# A minibinder for UPF0235 protein Tph_c12870

The binder covers a patch of strands and loops on the Bacillota UPF0235 protein Tph_c12870, where several arginines lie among prolines and small polar residues. All structures and binding outcomes described here come from computation, not measurement.

Target sequence: MSWLSSYGCGVRIQVKVQPRASCNEVVGITEEYLRIRLTAPPVDGKANKQLVKFLGQLFRCGAGKVRILHGTSGRCKLVEIDGISEDDARRLVKNCFRTEV

Starting binder, 68 residues: PSYEEMAEIYYYKYKKEIKNFGYKSGEPIPDDIKEKAYDIFYERYGEEASEYAMEIFFDTFLETLKNQ

Folding the sequences together gives this model.
């Protein structure tokens, strides 16, 4: 399974979330997961809400284009993002690592 | 065993690895230790385990670390 795949007019991303972290950040990518740290606690949907907002900002598409399809109660999530190509999504994620200082 | 009891058991099982992350009393707990605690929990209980159960395990695991 790949961390990023095309779907219709958008993409699907397999995300692994670490809640209660020191900051919000993209930690890295593996073959299977985009690894994300979030400051929010994992309960009451707080981490899920923060994830949707964070991904909307990361992919410059707004939170309304982001939905969690699977894994809303666990750390591994399948996320769907409308209106972005696989190539653009990959470029935006890779740019997180180029600008880390 | 309860989530609390298992958290203590797994803390001692992984104690050497956890100490290698360099935690010192009174300092913020490194995100790498937090990640290890989450990894242990989900390996033991499966990815569908409740977030509240995970928080109980996680809090006890970190409290055990701090009490060393």
């Amino acid at each position: 399974m790949s961390w990023l795949s095309s779907y219709g007019c958008g993409v699907r991303i397999q995300v692994k979330v670490q809640p209660r972290a020191s900051c919000n950040e993209v930690v890295g990518i593996t073959e299977e997961y985009l690894r994300i740290r979030l400051t929010a606690p994992p309960v009451d949907g707080k981490a899920n809400k923060q994830l949707v907002k964070f991904l909307g900002q990361l992919f410059r598409c707004g939170a309304g284009k982001v939905r969690i399809l699977h894994g809303t109660s666990g750390r591994c999530k399948l996320v769907e993002i409308d209106g972005i190509s696989e190539d653009d999504a990959r470029r935006l994620v890779k740019n997180c690592f180029r600008t880390e200082v | 065993p309860s989530y609390e009891e298992m958290a203590e058991i797994y803390y001692y099982k992984y104690k050497k690895e956890i100490k290698n992350f360099g935690y010192k009393s009174g300092e913020p707990i490194p995100d790498d230790i937090k990640e290890k605690a989450y990894d242990i929990f989900y390996e033991r209980y499966g990815e569908e385990a409740s977030e509240y159960a995970m928080e109980i395990f996680f809090d006890t695991f970190l409290e055990t670390l701090k009490n060393q």

The binder's second helix faces target Q18 to S22, R35, R37 and R75, while its third faces target R20 and P42. Each mutant is built on and compared with the working design, the best so far.

## E47D+E51W

Binder loop residue E47 forms a salt bridge with target R75, and E51, in the third helix, rests against target P42 and S73. Predicted binding is reduced. No reliable pose emerges, and the cause could be the shorter acid, the bulky tryptophan or both.

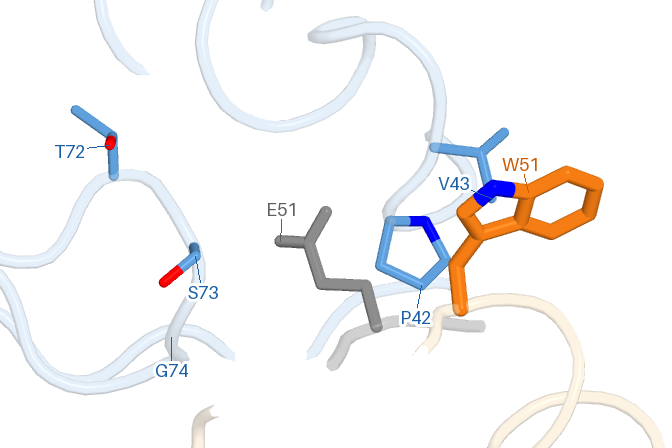
E51W near target P42, V43 and S73, with the old side chain gray, the new one orange and target residues blue. The close-ups each come from a single predicted structure, whose polar contacts are dashed; only those that persist from model to model count as bonds in the text.

## D31L

In the second helix, binder D31 hydrogen-bonds to target S22 and, through its backbone, Q18. It also touches target A21, pairs with R37 and lies near the like-charged E25. Leucine is predicted to be severely damaging. The complex cannot be placed confidently, probably because this polar pocket needs side-chain hydrogen bonds that leucine cannot make.

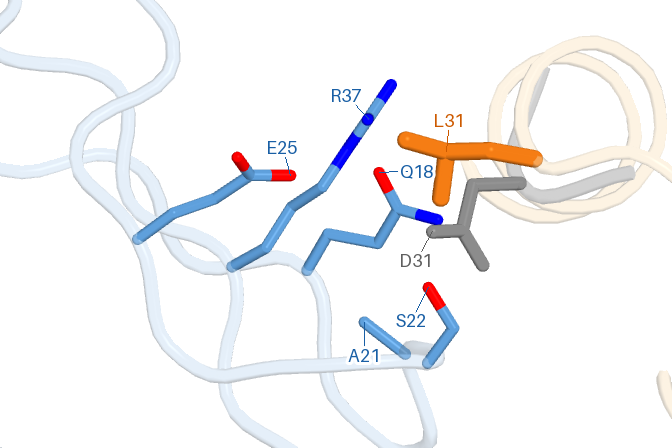
D31L laid onto the earlier pose, beside target Q18, A21, S22, E25 and R37.

## K34W+D59W

Binder K34 hydrogen-bonds to the backbone of target R20, and binder D59 pairs with that arginine's side chain. The mutant is far inferior by the score. Its pose is uncertain, possibly because two large rings replace polar contacts with the same loop.

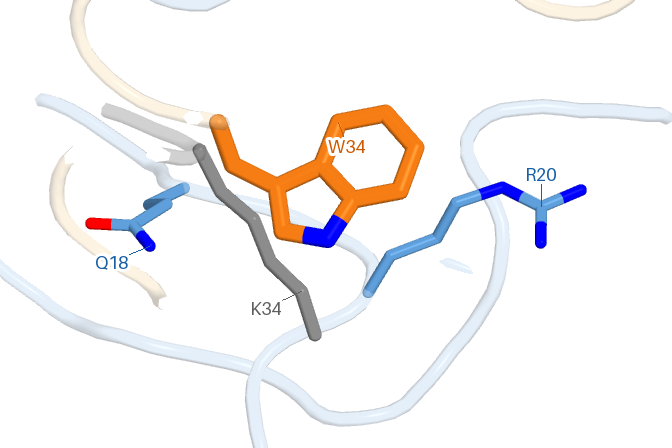
K34W beside target Q18 and R20.

## D59Y

This change alone removes the third-helix salt bridge from binder D59 to target R20. Predicted binding is essentially unchanged, and the working design stays. The tyrosine makes no lasting target contact, so the bridge seems dispensable, which casts suspicion on K34W in the previous mutant.

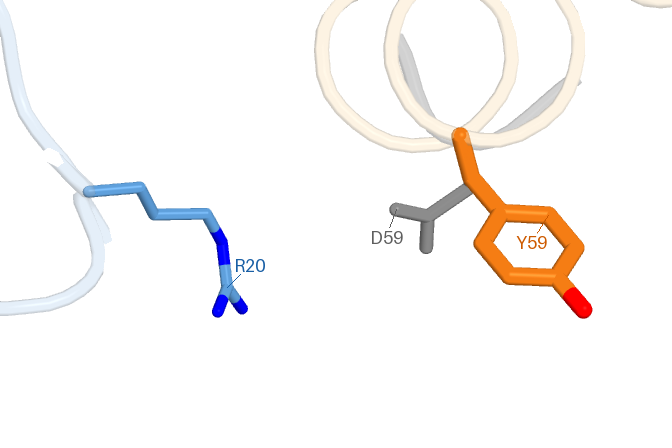
D59Y near target R20.

## E35W

Binder E35, in the second helix, forms salt bridges with target R35 and R37. Tryptophan is predicted to be harmful. No dependable pose results; a large neutral ring presumably suits these two strand arginines less well than an acid.

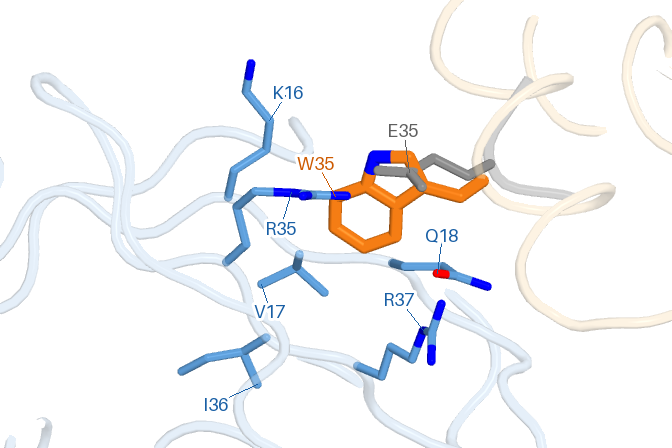
E35W facing target Q18, R35 and R37.

## Y42E

Binder Y42, late in the second helix, lies against target R75. Glutamate is predicted to be advantageous, and this mutant becomes the working design.

E42 forms salt bridges with target K16 and R75, so charge pairing likely explains the gain. Binder Y38 and M54 now touch R75, and E51 reaches target V43. Binder E47 gives up its bridge to R75, and Y38 leaves target Q18.

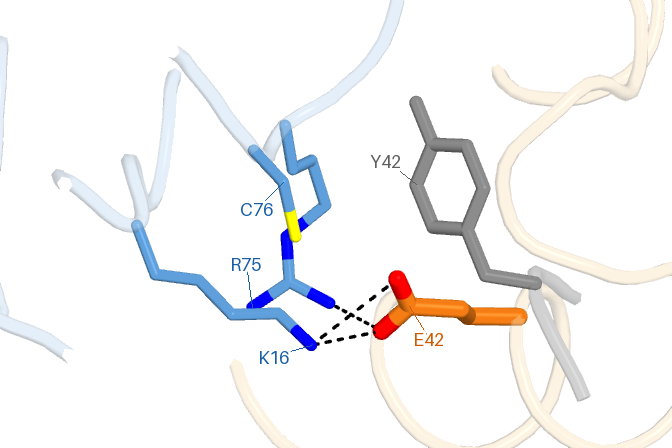
Y42E beside target K16, R75 and C76.

## F58Y

Binder F58, in the third helix, lies against target R20. With tyrosine, predicted binding is reduced. The ring still meets R20, though binder E51 loses target V43. The contacts do not clearly explain why an added hydroxyl is costly.

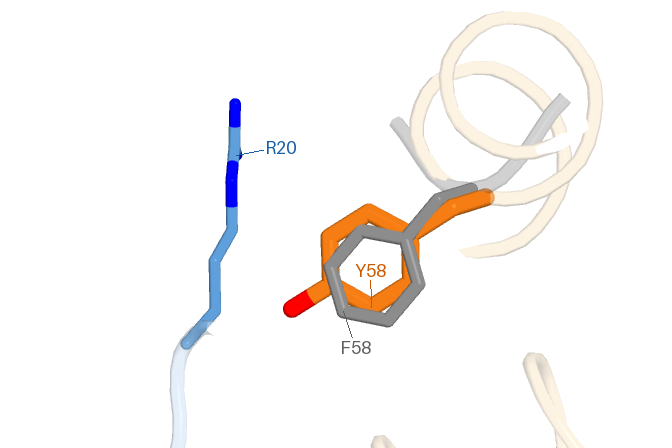
F58Y against target R20.

## K34V+E51D

Binder K34 bonds to the target R20 backbone, while E51 now touches target V43 and S73. The pair is inferior by the score.

V34 touches target Q18 but cannot make the hydrogen bond, and binder D31 loses target A21. D51 keeps its predecessor's contacts, adding target P42 and a hydrogen bond to the G74 backbone. The lysine's loss looks the likelier cause.

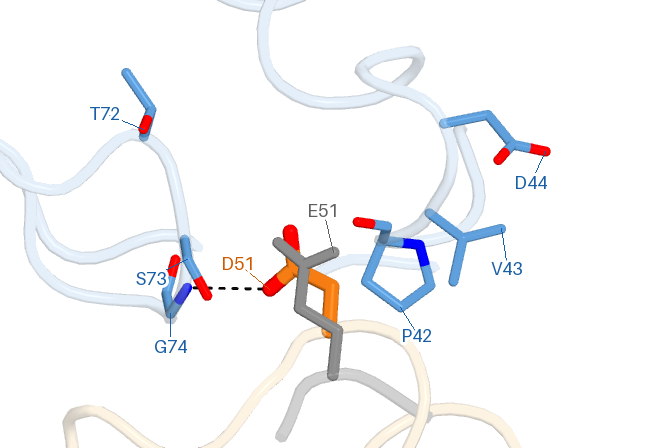
E51D near target P42, V43, S73 and G74.

## E55N

Binder E55, in the third helix, pairs with target R20 and rests on P42. Asparagine is predicted to be damaging.

N55 keeps P42 but offers R20 only a neutral hydrogen bond, suggesting that the charge matters. New contacts from binder Y38 to target Q18 and P19, and a shift of E51 from target V43 to P42, apparently do not compensate.

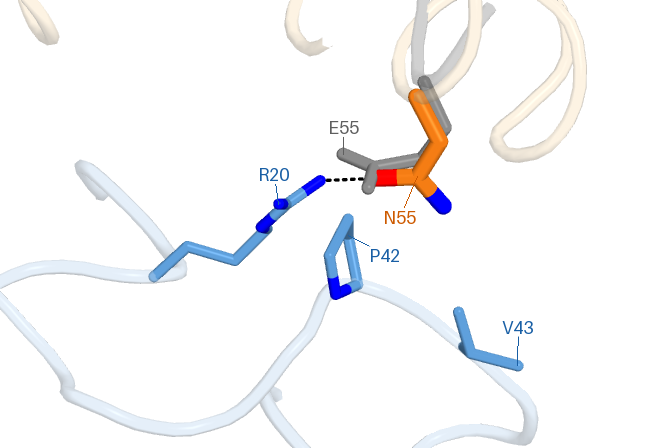
E55N beside target R20, P42 and V43.

## E47K+E51D

Binder E47 now touches target C76, and E51 lies against target V43 and S73. Predicted binding is improved, and both changes enter the working design.

K47 stays against C76, while D51 again adds target P42 and the G74 backbone bond. The shorter acid may fit this loop more closely, but neither change is tested alone, so the credit cannot be divided.

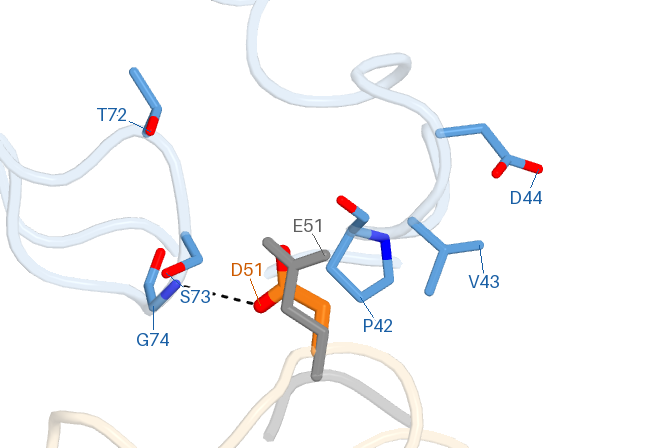
E51D beside target P42, V43, S73 and G74.

## K34V+F58Y

Binder K34 holds the backbone of target R20, and F58 lies against the same arginine. The combination is predicted to be very harmful. No trustworthy pose is found, perhaps because two contacts with R20 are disturbed together.

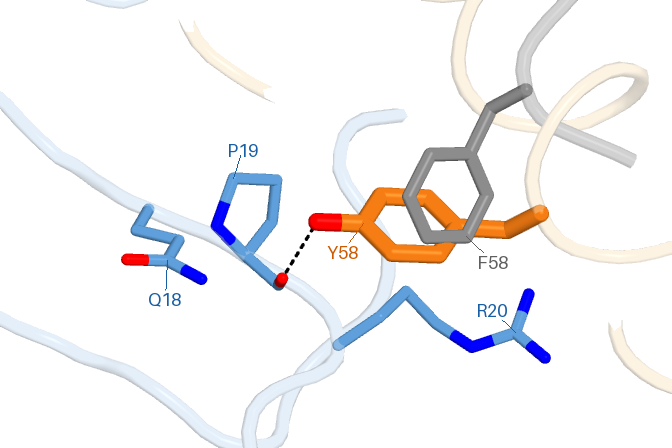
F58Y near target Q18, P19 and R20.

## K34V+T60S

The change at binder K34, the partner of the target R20 backbone, now accompanies one at third-helix T60, which has no steady target contact. Predicted binding is sharply reduced. The pose is again unresolved. The missing lysine is the common thread, although serine could also weaken the helix.

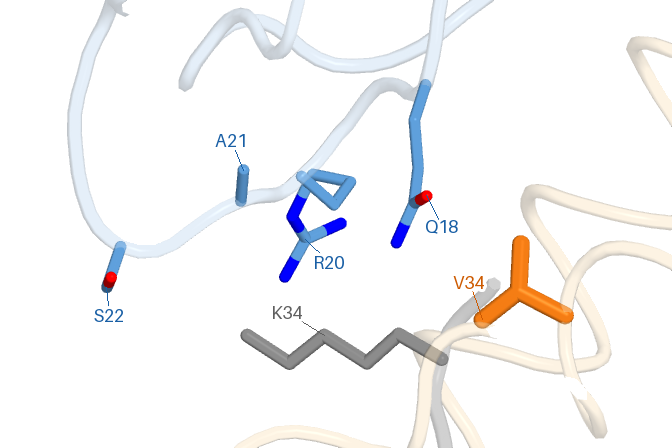
K34V beside target Q18, R20, A21 and S22.

## D32E+E55M

Binder D32, in the second helix, pairs with target R37, while E55 pairs with target R20 and touches P42. This mutant is far inferior by the score.

E32 has no stable partner, and M55 touches only target V43. Binder Y38 gains target Q18 and a P19 backbone bond, but E35 loses Q18 and D51 loses V43. The broken salt bridges probably account for the drop, in unknown shares.

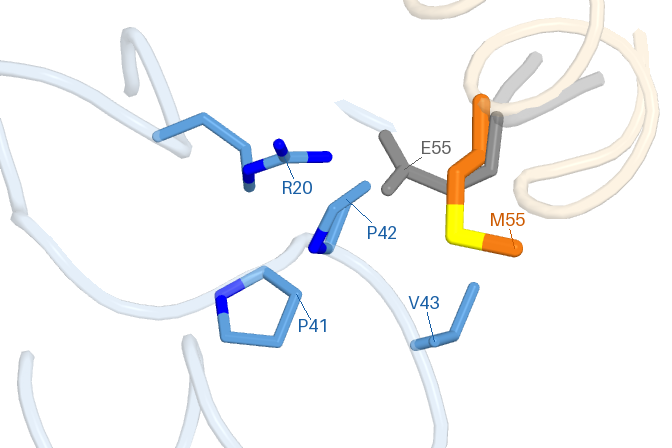
E55M near target R20, P42 and V43.

## D31L+E42N

Binder D31 hydrogen-bonds to target S22 and pairs with R37, while E42 bridges target K16 and R75. Removing both acids is predicted to be highly damaging. No credible pose remains. D31L is very costly alone, so little can be inferred about asparagine.

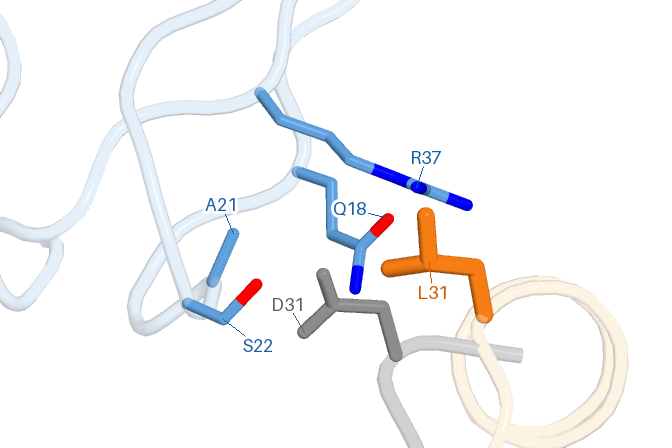
D31L laid onto the earlier pose, near target Q18, A21, S22 and R37.

## E35D+D51V

Binder E35 now touches target Q18 and pairs with R35. Binder D51 contacts target P42, V43, S73 and the G74 backbone. The mutant is superior by the score and becomes the working design.

D35 hydrogen-bonds to Q18 and pairs with target R37, while binder D39 picks up R35. V51 touches only P42, a natural partner for a small hydrophobic side chain. Binder D31 loses its R37 bridge and Q18 backbone bond. Either the rearranged acids or the valine could supply the gain.

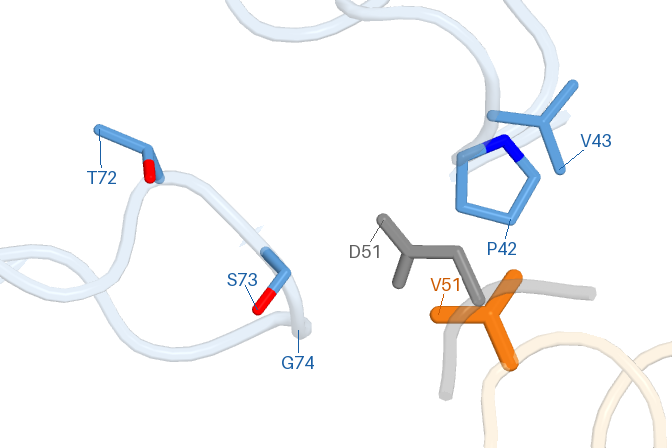
D51V beside target P42, V43, S73 and G74.

## D31E+E42Y

Binder D31 still hydrogen-bonds to target S22 and touches A21 and R37, near E25. Binder E42 pairs with target K16 and R75. Predicted binding is greatly reduced.

The pose is too uncertain to read. Tyrosine undoes an earlier gain, and the longer acid may overshoot S22 or approach E25, but their effects cannot be separated.

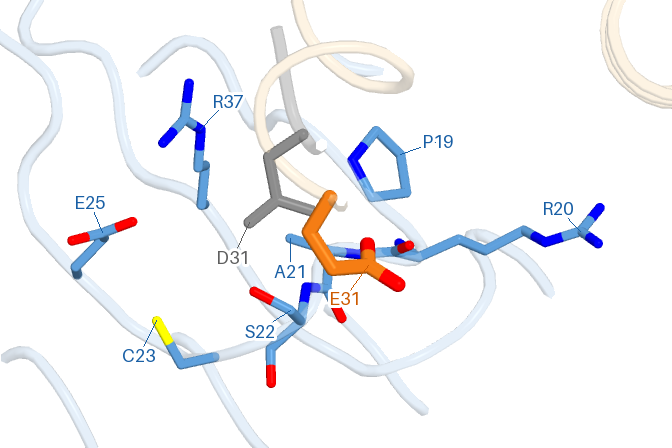
D31E laid onto the earlier pose, near target A21, S22, E25 and R37.

## The final design

The best design carries E35D+Y42E+E47K+E51V relative to the start. It is far superior by the score, and its interface is confidently predicted.

Final sequence: PSYEEMAEIYYYKYKKEIKNFGYKSGEPIPDDIKDKAYDIFEERYGKEASVYAMEIFFDTFLETLKNQ

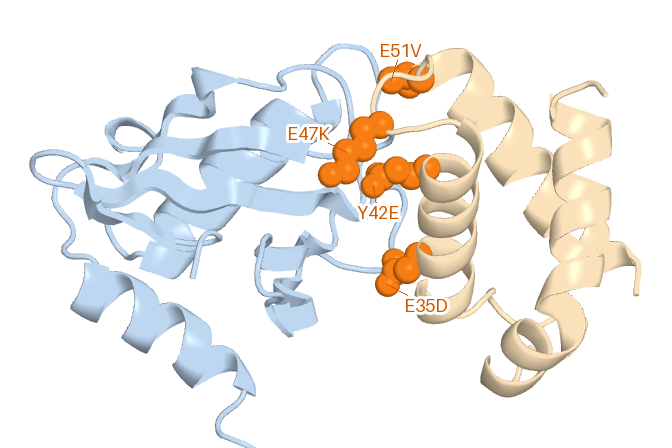
The final complex, with the target pale blue, the binder pale orange and side chains that differ from the start as orange spheres.

## What this target wants

The predictions favor acids facing the target's basic residues: binder D32 and D35 at R37, D39 at R35 and R75, E42 at K16 and R75, and E55 at R20. Single changes support acids at binder positions 35, 42 and 55, whereas D59 appears replaceable.

At the target's R20 to S22 loop, they favor binder D31 for hydrogen bonds to S22, K34 for the R20 backbone, and F58 against R20. Binder Y38 and M54 supply packing around target P19, P42 and R75, though neither is varied. Binder V51 meets target P42, and K47 touches target C76 and hydrogen-bonds to Y33, but both arrive alongside other changes.

The predictions argue against replacing binder D31 or K34, neutralizing E55, or introducing tryptophan at 35 or tyrosine at 58.